# Reading a minibinder interface with a PIN domain protein

A phenylalanine on a helix of the target, a PIN domain protein, is the landmark of this site. Two helices of a 72-residue minibinder rest against it, with isoleucines and glutamates of the target nearby.

Target sequence: MPVANSRYLIDNNLFIAATKSGWTRSTDLLTYLLDGPFELIGDEALYFEYDKWAKILGAHDLFNYLARRVIINNPTEGEISKCTPFFETGFADIIHAATCLGVDAVLITNDNHFNEIKKSKLIEVWSITEAIKRLSPPINPP

Starting binder sequence: MFPEKVLFFFIKKGAGNYIMNQFFFEFAVKNKDKGLSAEELFEKAKEEFKKKYPELFDEKLAEEFKKYLLKQ

Structure prediction before any mutation:
């Protein structure tokens, strides 16, 4: 068990960052998460966001891999209600936070909408930079 | 509360019309302090969605949400 937290929800902005401008450190992180021994958790809103961005970016193979790897664990109404006060808006953001609360997953995102819930420590939120620092994904090619 | 009920409905229906549910949520949040009843808010959101995205409007799903919202 080399990593203490083994459950991650990957927000769509990591998916975008990993594909938009060729191979970057975000690509290293995403491939490490996809290929590693981690549980990748999602919700129905995340699935629709990935499908949307895969079409925009022409990244259908990556979407198919993500779809096979991600386990859908939709949140309960109670979990949604606990998370809602931390957001002014953000349909998908609230659902992602509630999913992470329900299964004790770390949310990986650069979206500032999560700043208040991160400060509350109700869920664990890592920026892409924080995730790279903590997980030390291999640099490709090595 | 009306915005939260949009979230609950989306979770229950799964692969429903994501764009429509997202729009209803955002509309409800924007208009939460205007003293509108749930039915008034729903009907206004529906009319604005139909205006902006007529090709995406799902009448059947909207009626299912209305029933859910108003205690079905």
């Amino acid at each position: 068990m080399p990593v203490a937290n083994s459950r991650y929800l990957i927000d769509n902005n990591l998916f975008i960052a990993a594909t938009k401008s060729g191979w970057t450190r975000s690509t290293d992180l995403l491939t490490y998460l996809l290929d590693g021994p981690f549980e990748l958790i999602g919700d129905e809103a995340l699935y629709f966001e990935y499908d949307k961005w895969a079409k925009i970016l022409g990244a259908h193979d990556l979407f198919n891999y993500l779809a096979r790897r991600v386990i859908i664990n939709n949140p309960t109404e109670g979990e949604i209600s606990k998370c809602t006060p931390f957001f002014e808006t953000g349909f998908a953001d609230i659902i992602h936070a509630a999913t992470c609360l329900g299964v004790d997953a770390v949310l990986i995102t650069n979206d500032n909408h999560f700043n208040e819930i991160k400060k509350s420590k109700l869920i664990e939120v890592w920026s892409i930079t924080e995730a790279i620092k903590r997980l030390s994904p291999p640099i490709n090619p090595p | 509360m009306f915005p939260e009920k949009v979230l609950f409905f989306f979770i229950k229906k799964g692969a429903g019309n994501y764009i429509m549910n997202q729009f209803f949520f955002e509309f409800a949040v924007k208009n939460k302090d205007k003293g509108l009843s749930a039915e008034e808010l729903f009907e206004k959101a529906k009319e604005e969605f139909k205006k902006k995205y007529p090709e995406l409007f799902d009448e059947k799903l909207a009626e299912e949400f209305k029933k859910y919202l108003l205690k079905q």

All structures and changes in binding described here are computed, not measured. Each round mutates the working design, the best binder so far, and is compared with it. Mutations always refer to the binder, and the landmark is target Phe91.

## Round 1: p.Phe10Tyr

Q: Does the p.Phe10Tyr variant bind more tightly or more loosely than the starting design?

A: More tightly, the prediction says. In binder helix 1, Phe10 lies against target Glu44, Ala45, Phe91 and Ile95. Tyrosine keeps the ring and adds a hydroxyl, but here touches only Phe91 and Ile95, so the contacts do not explain the gain. Tyr10 enters the working design.

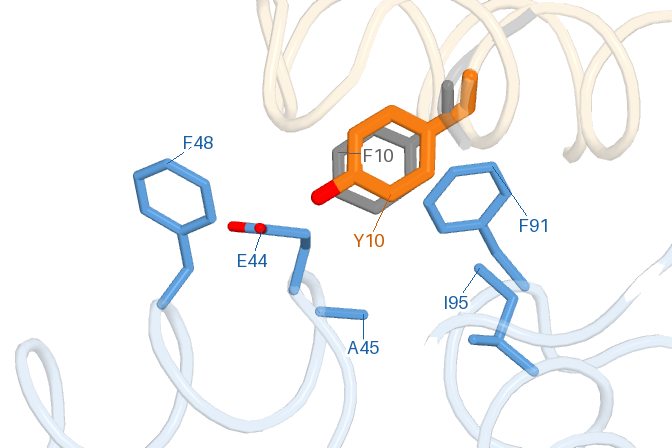
p.Phe10Tyr beside target Glu44, Ala45, Phe48, Phe91 and Ile95, with the old side chain gray, the new one orange and target residues blue, as in all close-ups. Dashes in these pictures mark polar contacts in a single prediction; a bond that most other predictions lack is treated as absent in the text.

## Round 2: p.Tyr10Lys and p.Ala15Thr

Q: After p.Tyr10Lys and p.Ala15Thr, how well does the binder bind?

A: Far less well, by prediction, and it finds no reliable pose. Tyr10 covers target Phe91 and Ile95, while Ala15, in a binder loop, touches target Phe48. A charged lysine plausibly suits that greasy surface poorly, but the bulkier threonine may contribute. Neither is kept.

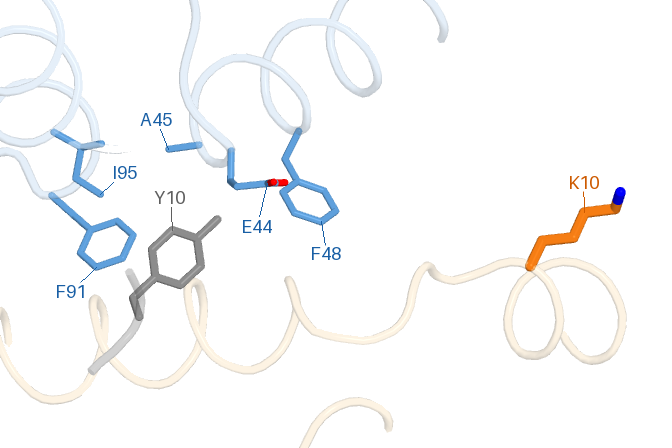
p.Tyr10Lys, laid onto the earlier design's pose, near target Phe91 and Ile95.

## Round 3: p.Phe8Lys and p.Phe25Tyr

Q: What do p.Phe8Lys and p.Phe25Tyr do to recognition of the target?

A: Predicted recognition suffers greatly, leaving the binder's placement uncertain. Phe8 in helix 1 meets target Glu77 and Ile80; Phe25 in helix 2 covers target Thr89, Gly90, Phe91 and Ile94. Both mutations make a nonpolar side chain more polar, and either could be responsible. Both are dropped.

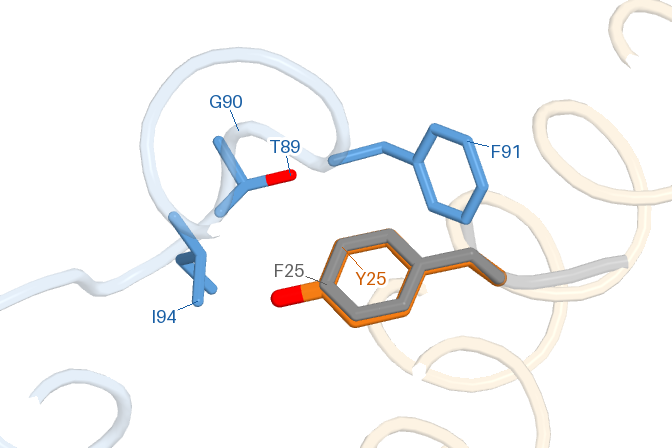
p.Phe25Tyr beside target Thr89, Gly90, Phe91 and Ile94.

## Round 4: p.Gln22Arg

Q: Would p.Gln22Arg hurt the binder's grip?

A: Yes, it is expected to weaken binding. Gln22 in helix 2 leans on target Phe91. Arginine keeps that contact and forms a salt bridge with target Glu49, but also brings its positive charge close to target Lys52. That repulsion may outweigh the bridge. Gln22 stays.

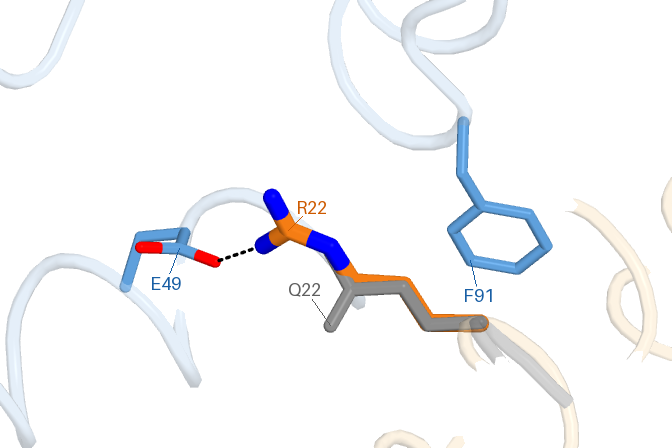
p.Gln22Arg with target Glu49 and Phe91.

## Round 5: p.Tyr68Ser

Q: Is the p.Tyr68Ser variant a tighter or a looser binder than the working design?

A: Looser, as modelled. Tyr68 in helix 4 only grazes target Glu77, and serine makes no lasting contact with the target. So faint a contact explains little; the large ring may also support the binder's own fold. Tyr68 stays.

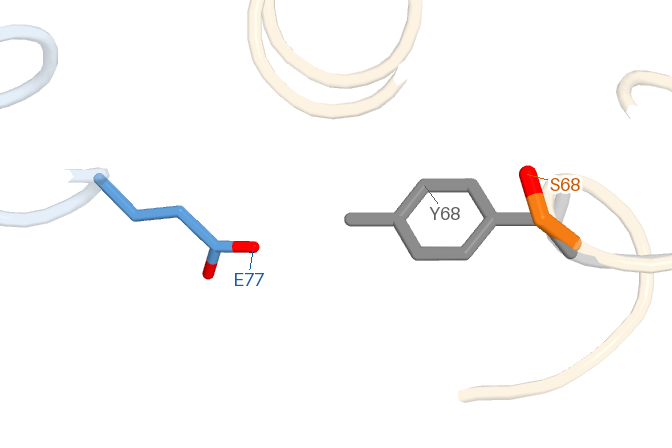
p.Tyr68Ser near target Glu77.

## Round 6: p.Glu4Gln and p.Phe8Met

Q: With p.Glu4Gln and p.Phe8Met in place, how well does the binder bind?

A: Much less well, according to the model, with no dependable docking. Glu4 in helix 1 touches target Ser81 and hydrogen-bonds to target Thr84. Glutamine removes its charge, while methionine replaces the flat ring over target Glu77 and Ile80 with a flexible chain. The two effects cannot be separated, and both mutations are discarded.

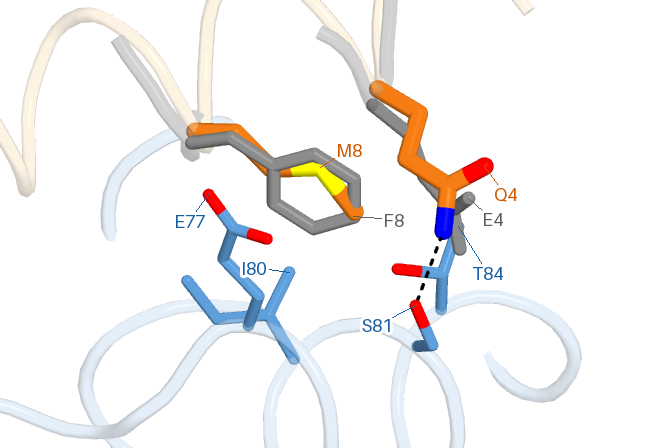
p.Phe8Met and p.Glu4Gln with target Glu77, Ile80, Ser81 and Thr84.

## Round 7: p.Phe25Ile

Q: How does p.Phe25Ile affect recognition?

A: Computed recognition falls sharply, and no convincing complex forms. This mutation comes alone, so the loss belongs to position 25. Isoleucine is hydrophobic too, but shorter and branched near the backbone, and probably cannot span target Thr89, Gly90, Phe91 and Ile94 as the ring does. Phe25 stays.

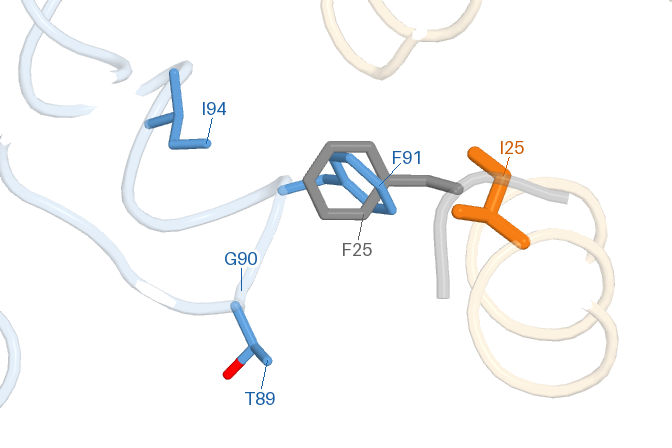
p.Phe25Ile facing target Thr89, Gly90, Phe91 and Ile94.

## Round 8: p.Leu7Thr and p.Phe8Arg

Q: Would p.Leu7Thr with p.Phe8Arg loosen the grip?

A: Yes, severely in the prediction, which yields no trustworthy pose. Leu7 in helix 1 nestles among target Ile80, Phe91, Ile94 and Ile95. Threonine is smaller and polar, and arginine puts a charge where Phe8 meets target Ile80. Losing hydrophobic cover at either position could account for the result. Neither is kept.

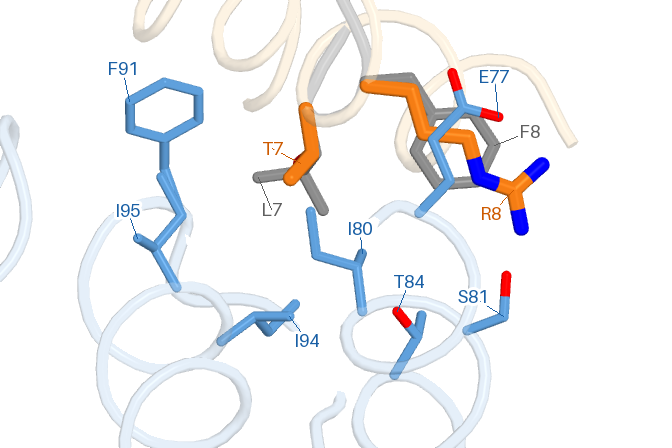
p.Leu7Thr and p.Phe8Arg, laid onto the earlier design's pose, near target Glu77, Ile80, Phe91, Ile94 and Ile95.

## Round 9: p.Ile11Tyr and p.Phe25Leu

Q: Do p.Ile11Tyr and p.Phe25Leu make binding tighter or looser?

A: Far looser, by computation, and the binder's position is unresolved. Ile11 in helix 1 fits against target Asn74, Pro75 and Ile95, where tyrosine may be too bulky. Leucine removes the ring at 25, as isoleucine did, though its share of the loss is unknown. Both are dropped.

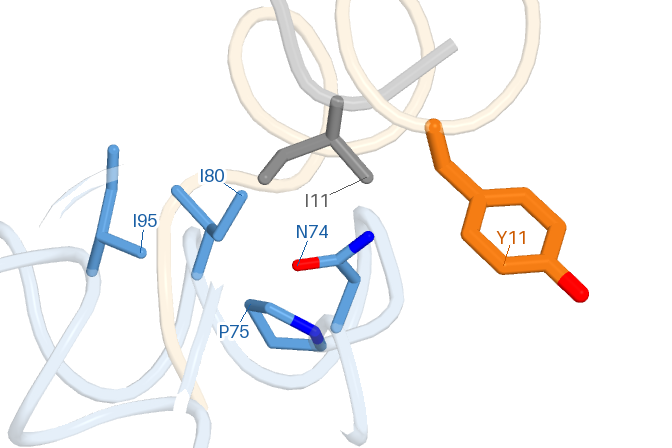
p.Ile11Tyr, laid onto the earlier design's pose, with target Asn74, Pro75, Ile80 and Ile95.

## Round 10: p.Tyr18Leu and p.Phe25Tyr

Q: After p.Tyr18Leu and p.Phe25Tyr, how well does the binder hold?

A: Far less well, the model suggests. Tyr18 in helix 2 rests on target Ala45, Phe48 and Phe91 and hydrogen-bonds to target Glu49. Leucine keeps the packing but has no hydroxyl for the bond. Tyr25 still reaches target Thr89, Phe91 and Ile94 but loses Gly90. Either loss may matter, and neither mutation is kept.

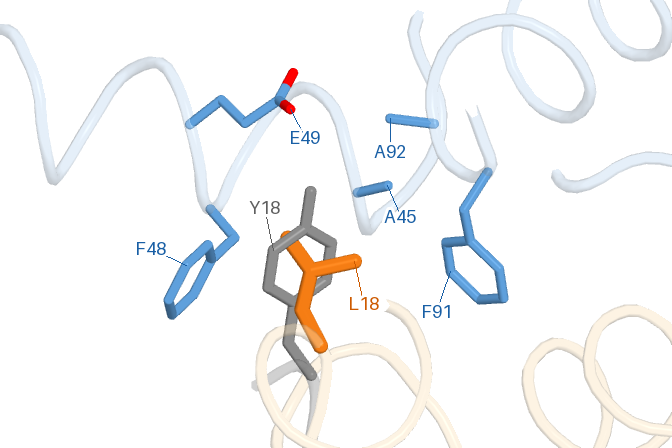
p.Tyr18Leu among target Ala45, Phe48, Glu49, Phe91 and Ala92.

## Round 11: p.Gln22Glu

Q: What is the effect of p.Gln22Glu on recognition?

A: Predicted recognition improves. Glutamate touches target Phe91 just as glutamine does, and a turn along the helix, binder Glu26 gains a hydrogen bond to target Thr89. That bond may help, and a negative charge may suit the neighbourhood of target Lys52, which would fit the poorer result with arginine. Glu22 joins Tyr10 in the working design.

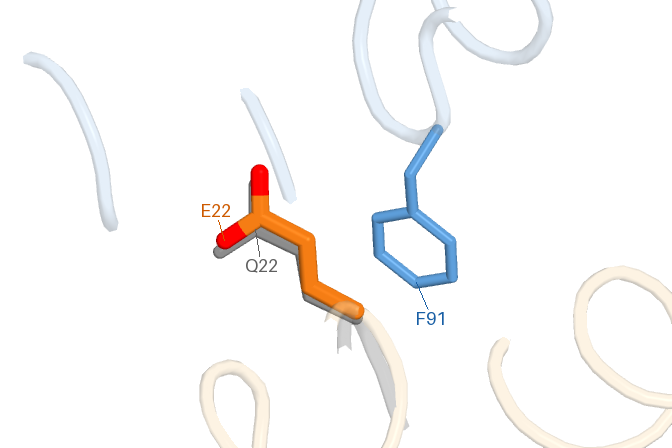
p.Gln22Glu beside target Phe91.

## Round 12: p.Tyr18Glu and p.Val29Ala

Q: Would p.Tyr18Glu and p.Val29Ala hurt the grip?

A: Yes, modelled binding weakens greatly, with no credible pose. Glutamate at 18 removes the ring from target Phe48 and Phe91 and would face the like charge of target Glu49. Val29 in helix 2 merely brushes target Glu88 and Thr89, so position 18 is the likelier cause, though it is not tested alone. Both are discarded.

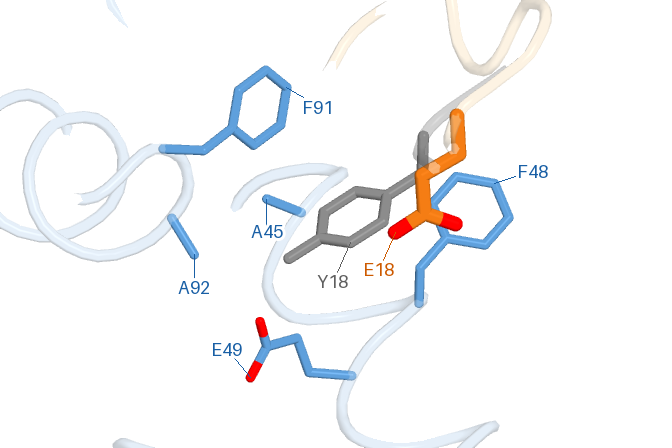
p.Tyr18Glu with target Ala45, Phe48, Glu49, Phe91 and Ala92.

## Round 13: p.Glu26Asp

Q: Does the p.Glu26Asp variant bind more tightly or more loosely than the working design?

A: More loosely, in the prediction. Glu26 in helix 2 hydrogen-bonds to Thr89 in a target loop. Aspartate has the same charge but is one carbon shorter, and only skims that residue. Reach appears to matter here, and Glu26 stays.

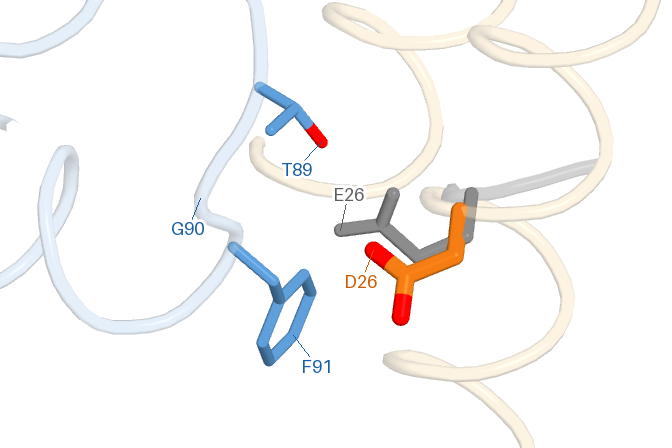
p.Glu26Asp near target Thr89, Gly90 and Phe91.

## Round 14: p.Phe8Tyr and p.Val29Arg

Q: After p.Phe8Tyr and p.Val29Arg, how well does the binder bind?

A: Much less well, as computed. Tyr8 keeps the contacts with target Glu77 and Ile80. Arg29 goes beyond valine's light touch, lying on target Glu88 and hydrogen-bonding to the backbone of target Phe87 and Glu88, while binder Glu26 gains a bond to the target Gly90 backbone. However, binder Glu4 loses target Ser81 and its bond to Thr84, and binder Phe25 loses target Thr89. The pair may shift the binder, trading established contacts for less useful ones. Neither is kept.

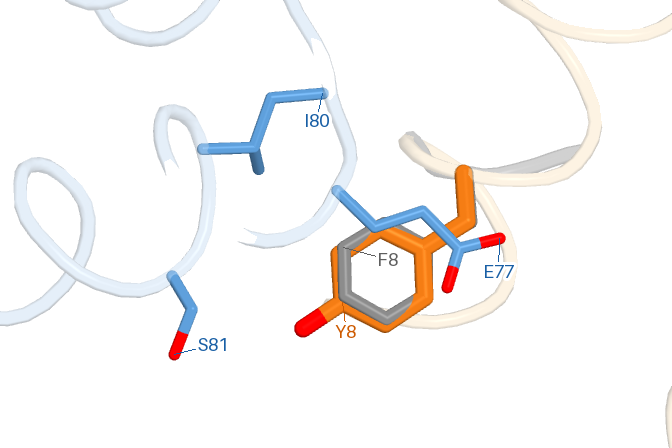
p.Phe8Tyr beside target Glu77, Ile80 and Ser81.

## Round 15: p.Ala15Lys and p.Leu56Lys

Q: How do p.Ala15Lys and p.Leu56Lys affect recognition?

A: Recognition is predicted to improve. Both sit in binder loops. Ala15 now touches target Glu44, whereas Lys15 has no stable target contact, and position 56 has none before or after. The contacts offer no explanation, although added positive charge might attract the site's glutamates from a distance. Neither mutation can be credited alone, and both enter the working design.

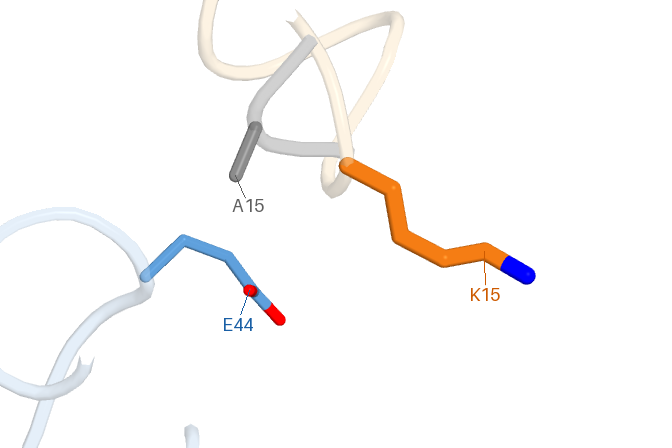
p.Ala15Lys near target Glu44.

## Round 16: p.Tyr10Met

Q: Would p.Tyr10Met hurt the grip?

A: Yes, expected binding drops steeply, and the binder has no well-defined pose. In the working design, Tyr10 spans target Glu44, Ala45, Phe91 and Ile95. Methionine is hydrophobic but narrow and flexible. Since phenylalanine and tyrosine both support a modelled complex, a broad ring seems to be what this surface needs. Tyr10 stays.

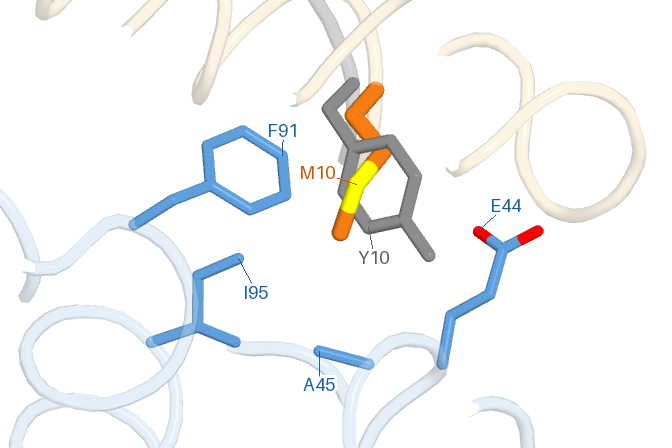
p.Tyr10Met with target Glu44, Ala45, Phe91 and Ile95.

## The resulting design

The best design overall comes from round 15 and carries p.Phe10Tyr, p.Ala15Lys, p.Gln22Glu and p.Leu56Lys. It is predicted to bind far better than the start, with a confidently modelled interface.

Final binder sequence: MFPEKVLFFYIKKGKGNYIMNEFFFEFAVKNKDKGLSAEELFEKAKEEFKKKYPEKFDEKLAEEFKKYLLKQ

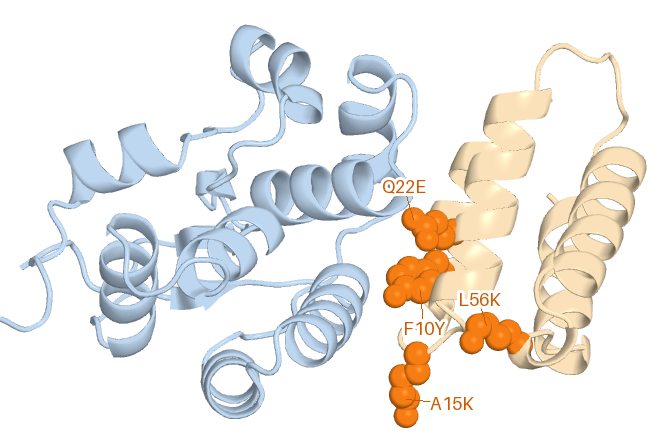
The whole final complex, with the target pale blue, the binder pale orange and side chains that differ from the start as orange spheres.

## What this target wants from a binder

The predictions favor hydrophobic cover over target Phe91, Ile80, Ile94 and Ile95, supplied by binder helices 1 and 2. The clearest preferences are for aromatic rings: tyrosine at binder position 10 and phenylalanine at 25. They also favor keeping aliphatic Leu7 and Ile11, aromatic Phe8, and Tyr18 with its hydroxyl on target Glu49, although these binder residues are changed only in pairs.

Around that core, the predictions favor glutamate at binder position 22, a full-length glutamate at 26 to reach target Thr89, and tyrosine over serine at 68. Binder Glu4, bonded to target Thr84, seems worth keeping, and the loop lysines at 15 and 56 are favored as a pair.

They argue against replacing the core rings with aliphatic or charged side chains, placing arginine near target Lys52, and accepting new polar bonds at the cost of established contacts.